Shaping a helical minibinder against an ESAT-6-like protein

Our target is an ESAT-6-like protein from Mycolicibacterium: MVDNSLRVNPDALVDGAQQLKNTHEELTALLTKVAAGQDSLRAVWTGSAASRANSNWSTLHDAFTAHIDQLADHAQDLHTAATAYRDRDQQSQAALDQQM

Our starting design is a minibinder of 66 residues: SLKSNIRILKRRRKIKKVLKRGLKEMLKILKEMKKDADDPDFAKDAPAYEEVKDAIEELLDKLSKQ

The two are predicted to dock like this:
């Protein structure tokens, strides 16, 4: 008999949260580097195509910043869920132990 | 809850897909800027272009490995 369909592993949720936090930090650092590079390119490279590209970059940068910040929120949500599952698992084990 | 955790995983996958698409579009824009440059000395300005291009490529690589 295999019972894998409903199992939740709180440690896996914490690992997922840590991965999202690590990804958020890496992407934030790289996005900051891209933004600084775009500013440097704008300072030395002009023309109508460069102006359109810089405007498109500004819109994309805002969208990426918002999405990267959502990774931090999702990491916190996973951490909260792991805590809740650990608490419920302890309550279920204690109730089971007391039935004898 | 399990439904809440499944929703989080689906949202993360959707966010990753959107980020990859946006980064690829940024690479396309950078290539268009390079093609449109009228400056015959663009190679002297290339360090800033290459730095941005390399950082975008690193972002794409890290997203693909997750």
């Amino acid at each position: 008999m295999v019972d894998n369909s409903l199992r939740v592993n709180p440690d896996a949720l914490v690992d997922g949260a840590q991965q999202l936090k690590n990804t958020h930090e890496e992407l934030t650092a790289l996005l900051t580097k891209v933004a600084a590079g775009q500013d440097s390119l704008r300072a030395v490279w002009t023309g109508s195509a460069a102006s359109r590209a810089n405007s498109n970059w500004s819109t994309l940068h805002d969208a990426f910043t918002a999405h990267i910040d959502q990774l931090a929120d999702h990491a916190q949500d996973l951490h909260t869920a792991a805590t809740a599952y650990r608490d419920r698992d302890q309550q279920s084990q204690a109730a089971l132990d007391q039935q004898m | 809850s399990l439904k809440s955790n499944i929703r989080i995983l689906k949202r993360r996958r959707k966010i990753k897909k959107v980020l990859k698409r946006g980064l690829k579009e940024m690479l396309k824009i950078l290539k268009e800027m390079k093609k449109d440059a009228d400056d015959p000395d663009f190679a002297k300005d290339a360090p800033a272009y290459e730095e941005v291009k390399d950082a975008i490529e690193e972002l794409l690589d890290k997203l693909s490995k997750q």

The site runs along the target's long helices. It offers hydrophobic side chains such as Leu27, Leu30 and Phe64, a turn carrying Trp45, and polar residues such as Arg52, Gln70 and His74. The binder has two helices joined by a loop.

All structures and binding effects here are computed, and experiments would have to confirm them. Each design mutates the incumbent, the best binder so far, and replaces it only by improving on it. The starting binder has no reliably predicted placement on the target, so we cannot say what its residues touch.

We begin with Glu58Met, which removes a negative charge from the binder's second helix. Predicted affinity is essentially unchanged. The placement stays uncertain, and a greasier side chain here does not seem enough to anchor it.

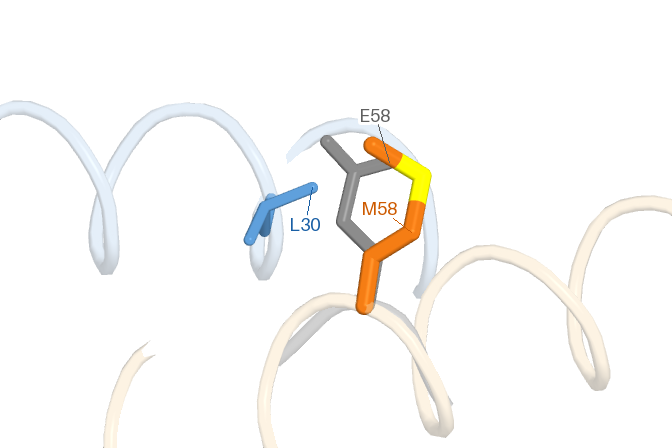
Glu58Met is shown with target Leu30, with the old side chain in gray, the new one in orange and the target's residues in blue. Each close-up shows one of several predicted models, with close polar atoms joined by dashes; the discussion ignores those that don't recur across predictions.

Leu23Val shortens a hydrophobic side chain in the first helix. There is no appreciable predicted gain or loss, and no dependable contacts emerge to explain that tolerance.

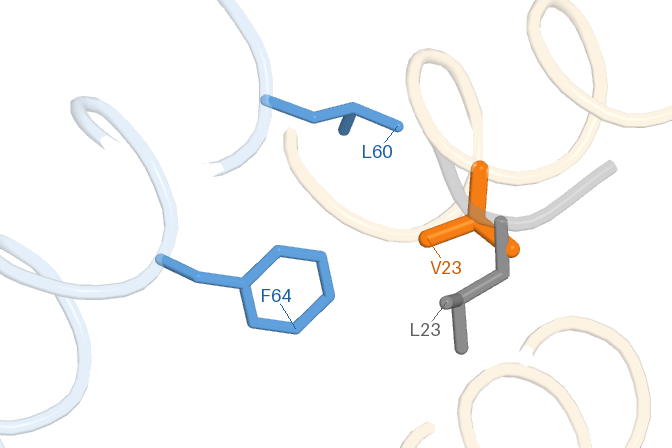
Leu23Val is shown with target Leu60 and Phe64.

Next comes Leu19Phe + Lys34Met, adding a ring and removing a positive charge, both in the first helix. The pair is predicted to destabilize the complex. The ring might be too bulky or the lysine useful, but the unresolved placement cannot tell us.

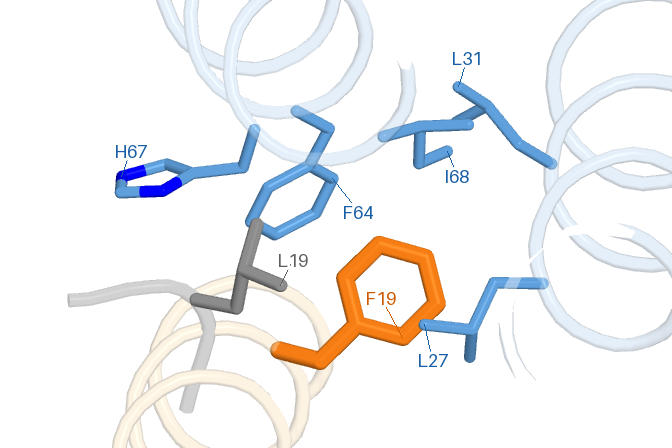
Leu19Phe is shown with target Leu27, Leu31, Phe64, His67 and Ile68.

Asp36Gly + Leu59Arg + Gln66Arg changes the end of the first helix, the second helix and the binder's tail. Predicted affinity falls. Glycine tends to loosen helices, and arginine puts a charge where a leucine was. With the docking still uncertain, either is a plausible cause.

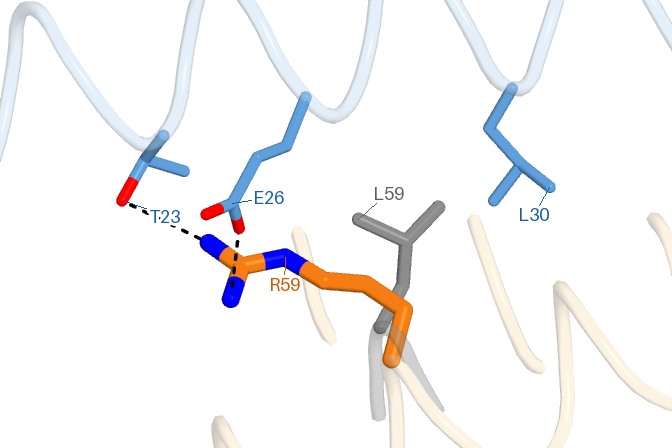
Leu59Arg is shown with target Thr23, Glu26 and Leu30, the old binder overlaid on the new pose.

Asn5Ile + Ile8Lys + Met26Val redistributes hydrophobic side chains along the first helix. The predicted stability of the complex holds level. No clear interface forms, and we cannot distinguish harmless mutations from ones that cancel.

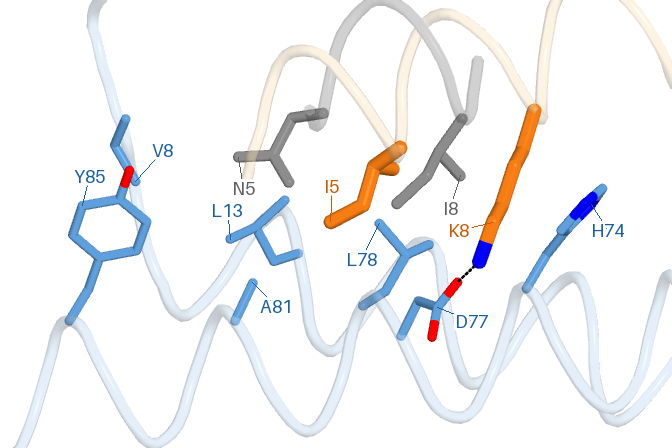
Asn5Ile + Ile8Lys is shown with target residues including His74, Asp77, Leu78 and Tyr85.

Leu2Phe + Lys34Phe + Ala37Leu adds hydrophobic bulk at both ends of the first helix. The result is a predicted loss, again without a trustworthy placement. Both designs replacing Lys34 with a hydrophobic residue have fared worse, although neither changes it alone.

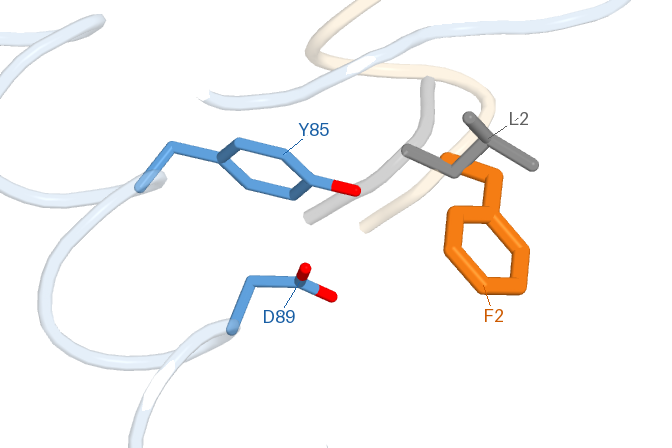
Leu2Phe is shown with target Tyr85 and Asp89, the old binder overlaid on the new pose.

Leu2Phe + Arg11Asp + Leu59Asp combines an aromatic ring with an aspartate in each helix. This design is predicted to destabilize the complex. No contacts can be assigned, but position 59 has now taken charges of both signs in losing designs, hinting that it prefers a nonpolar residue.

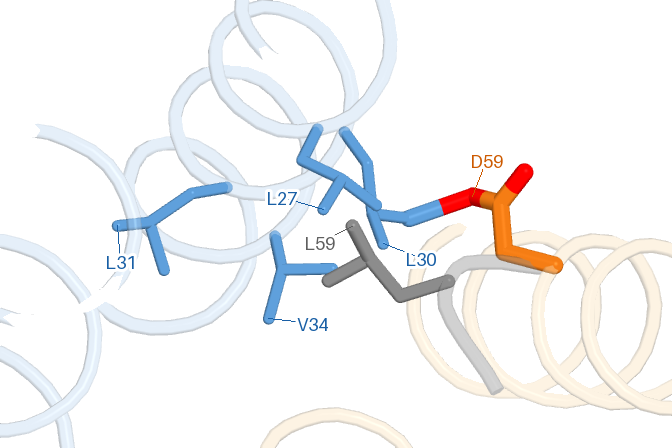
Leu59Asp is shown with target Leu27, Leu30, Leu31 and Val34.

Arg11Lys + Leu59Met keeps the positive charge at 11 and the hydrophobic character at 59. Predicted affinity stays about where it was. The binder remains unsettled, and the preserved chemistry may be why so little happens.

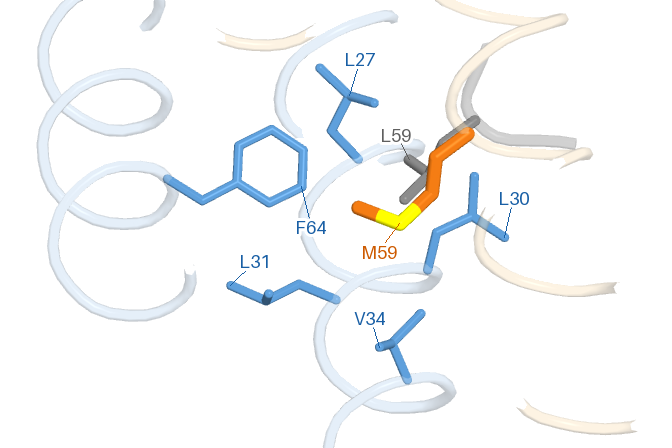
Leu59Met is shown with target Leu27, Leu30, Leu31, Val34 and Phe64.

Leu2Tyr + Ala37Ser brings a hydroxyl to each end of the first helix. The predicted effect is neutral, with no firm placement. A ring at position 2 is therefore not always accompanied by a loss.

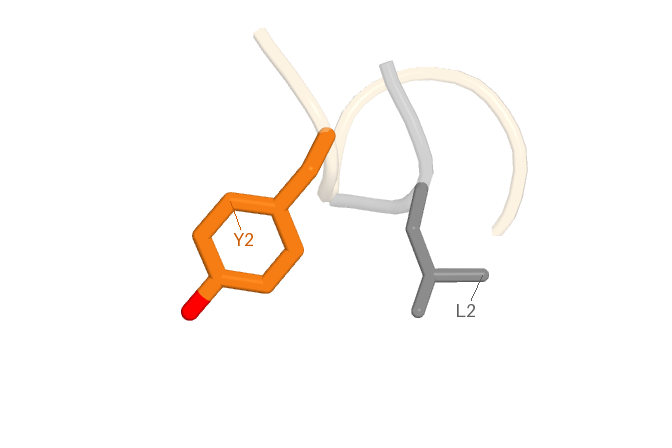
Leu2Tyr is shown with the old binder overlaid on the new pose and no target residue close enough to draw.

Ile8Val + Ile29Glu trims one first-helix isoleucine and makes another acidic. Predicted affinity hardly moves, but this time contacts can be read. Val8 makes no consistent contact, while Glu29 forms a salt bridge with target Arg52, packs against Ala53 and Asn56, and hydrogen-bonds to Asn56. Attractive contacts evidently do not guarantee a net benefit, and the starting binder remains the incumbent.

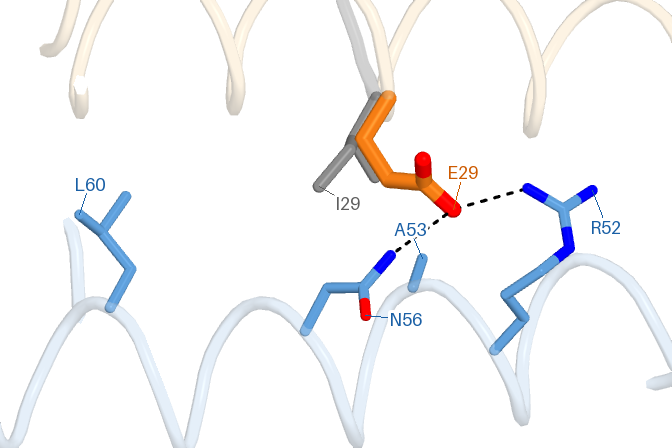
Ile29Glu is shown with target Arg52, Ala53, Asn56 and Leu60.

Met26Leu exchanges a flexible first-helix side chain for a branched one of similar size. The complex is predicted to be about as stable as before. The docking is uncertain here, leaving no contacts to interpret.

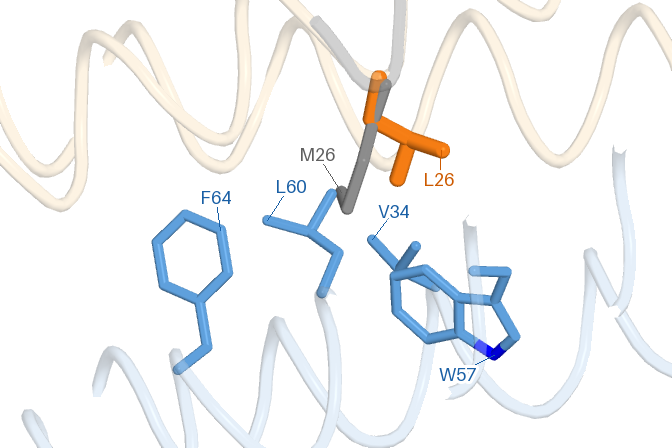
Met26Leu is shown with target Val34, Trp57, Leu60 and Phe64.

In the second helix, Ala48Leu + Glu58Gly enlarges one side chain and deletes another. We see neither a predicted gain nor a loss, and no settled interface. Together with the earlier methionine, this suggests that Glu58 matters little in the starting binder.

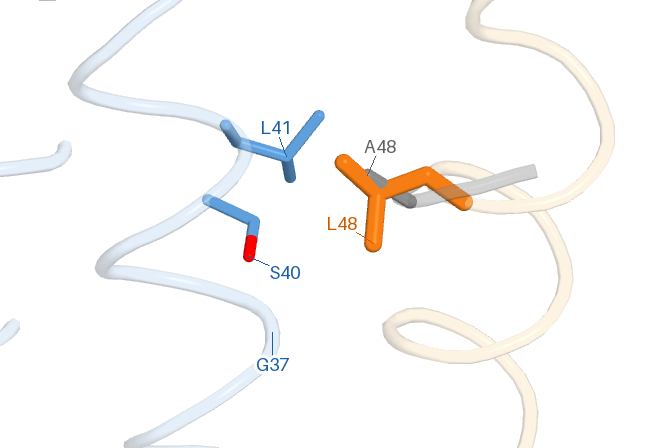
Ala48Leu is shown with target Gly37, Ser40 and Leu41.

Glu58Phe + Leu63Lys adds a ring and a positive charge toward the end of that helix. Predicted affinity falls, and the placement remains doubtful. Since position 58 has tolerated other replacements, losing Leu63 is a reasonable suspect, though the ring could also be responsible.

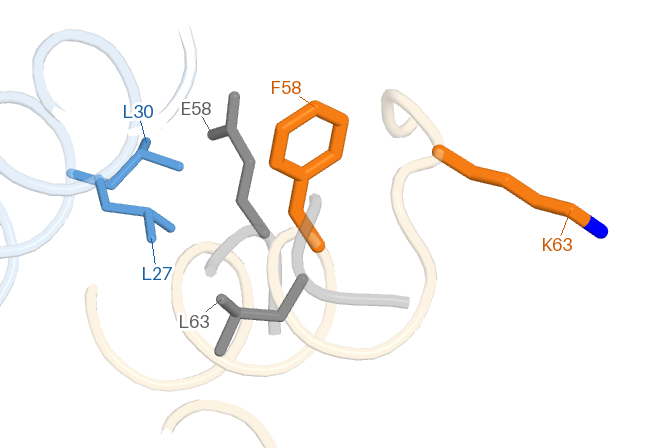
Glu58Phe + Leu63Lys is shown with target Leu27 and Leu30.

Asn5Tyr + Ile29Thr puts an aromatic residue early in the first helix and a small polar one farther along. Predicted affinity is much the same. No reliable contacts appear to tell us why.

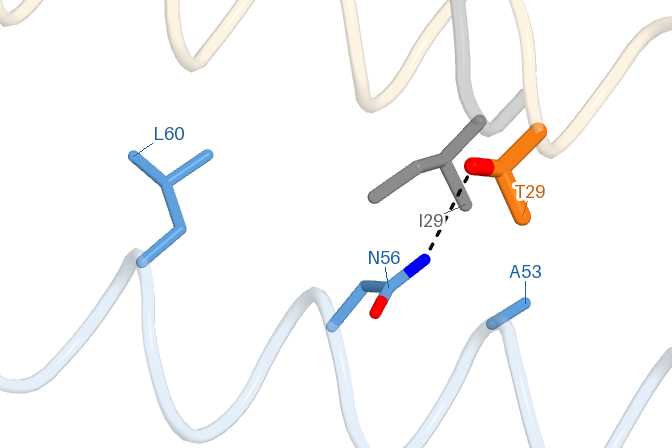
Ile29Thr is shown with target Ala53, Asn56 and Leu60.

Leu2Phe + Arg12Ser + Tyr49Ile adds a ring and removes a charge in the first helix, and removes a ring from the second. This gives a predicted loss, with no dependable docking. Every design containing Phe2 has lost ground, but always alongside other mutations.

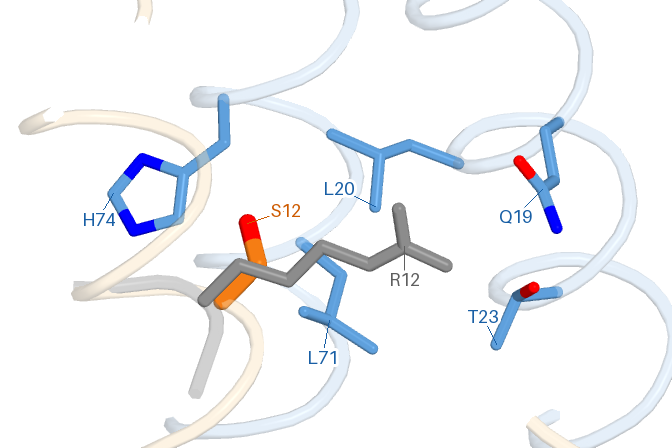
Arg12Ser is shown with target Gln19, Leu20, Thr23, Leu71 and His74.

Ile15Thr + Val18Asn + Leu59Met makes two first-helix positions polar and revisits methionine in the second helix. As before, the old residues have no assignable partners. The design is predicted to stabilize the complex, and it becomes the incumbent. Thr15 rests against target His67, and Asn18 has no persistent partner. Met59 nestles among target Leu27, Leu30, Leu31 and Phe64, a greasy patch that should suit its flexible, nonpolar side chain. Yet Met59 brought no benefit when paired with Lys11, so we cannot credit it alone. Removing hydrophobic surface at 15 and 18 may help the binder favor a single orientation.

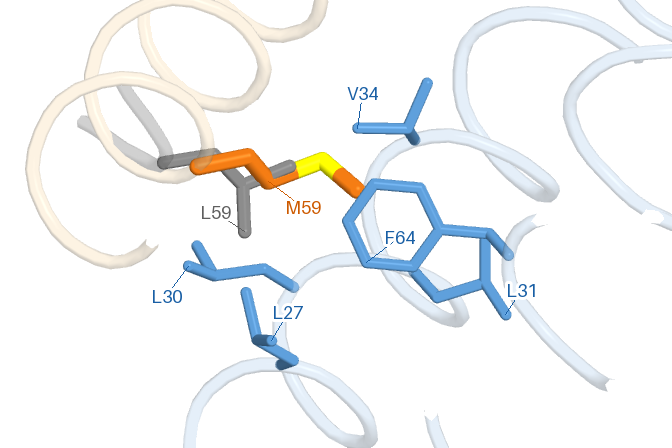
Leu59Met is shown with target Leu27, Leu30, Leu31, Val34 and Phe64.

On this new background we try Met33Gln + Asp36Glu, near the end of the first helix. Met33 packs against target Trp45, Ala49 and Ala50, while Asp36 only grazes Ala49. Predicted affinity rises, and both mutations are carried forward. Gln33 keeps Trp45 and Ala49 and meets Ala53 in place of Ala50. Glu36 forms a salt bridge with target Arg52, and elsewhere binder Lys62 comes against target Leu30. Glutamate's extra methylene probably provides reach that aspartate lacks, while glutamine can still pack along its length and leave a polar tip toward water. Their separate contributions are unknown.

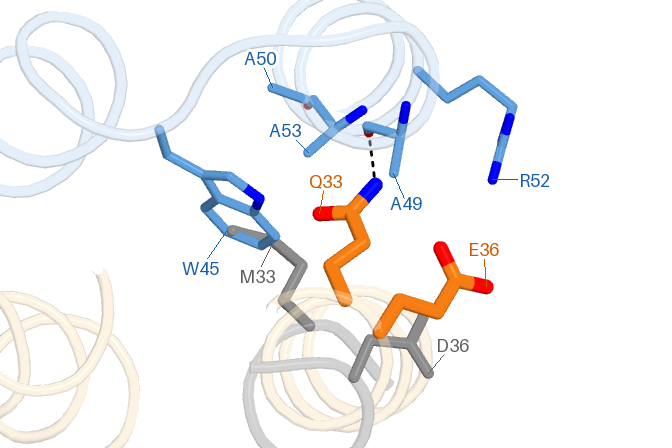
Met33Gln + Asp36Glu is shown with target Trp45, Ala49, Ala50, Arg52 and Ala53.

Ile29Gln changes a first-helix residue that, in the incumbent, packs against target Ala53 and Asn56. The result is a large predicted gain, and this design takes over. Gln29 touches only Ala53, so local contacts do not explain the size of the effect. Farther away, binder Thr15 gains hydrogen bonds to target Gln70 and His74, binder Arg11 gains a backbone hydrogen bond with His74, and binder Met59 loses target Leu31. One inference is that the helix settles into a better position along its length. Polarity alone is not an established explanation, since glutamate and threonine at 29 brought no benefit, although both came with other mutations in the starting binder.

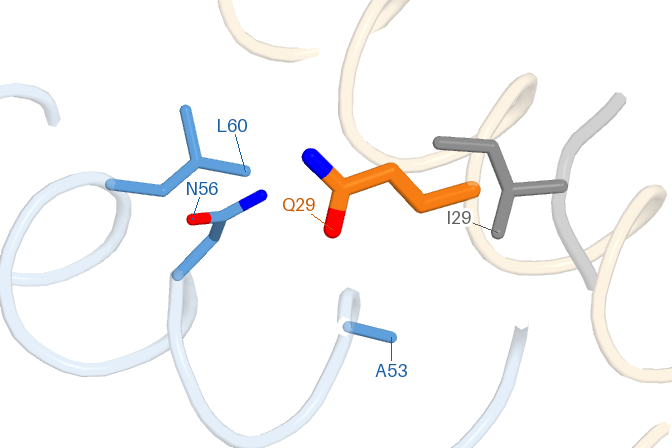
Ile29Gln is shown with target Ala53, Asn56 and Leu60.

The best design overall thus carries Ile15Thr + Val18Asn + Ile29Gln + Met33Gln + Asp36Glu + Leu59Met. Its interface is modelled with confidence, and its predicted affinity is far above that of the start.

Here is its sequence: SLKSNIRILKRRRKTKKNLKRGLKEMLKQLKEQKKEADDPDFAKDAPAYEEVKDAIEEMLDKLSKQ

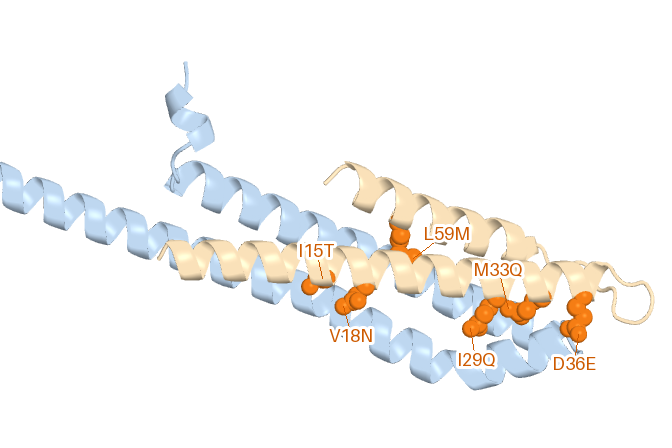
The whole final complex is shown with the target in pale blue, the binder in pale orange and the mutated side chains as orange spheres.

So what does this target want? The predictions favor a hydrophobic center supplied by both binder helices. Binder Leu19, Leu23, Met26 and Met59 converge on target Phe64, with Met26 also reaching Trp57 and Leu60. Binder Ile56, Met59 and Leu63 lie along the target's Val34, Leu30 and Leu27, and binder Lys62 pairs with target Glu26. Much of this comes from the starting sequence, so its support is mainly structural.

On either side, the predictions favor polar residues that can also pack. At one end, binder Thr15 hydrogen-bonds to target Gln70 and His74, binder Asn18 now rests on target His67, and binder Arg11 pairs with target Asp77. At the other, glutamines at 29 and 33 cover target Ala53, while binder Gln33, Lys34, Ala37 and Tyr49 gather around target Trp45. In this model binder Glu36 hydrogen-bonds to the backbone of target Ser48, Ala49 and Ala50 instead of pairing with Arg52. That is the start of a helix, where exposed amides welcome an acidic side chain.

The predictions argue against a charge at binder position 59 or 63, hydrophobic replacements for Lys34, and phenylalanine at 2 or 19, though all these warnings come from combined mutations. Above all, they favor keeping the center nonpolar, giving its flanks suitably sized polar side chains, and judging each mutation by what happens across the whole interface.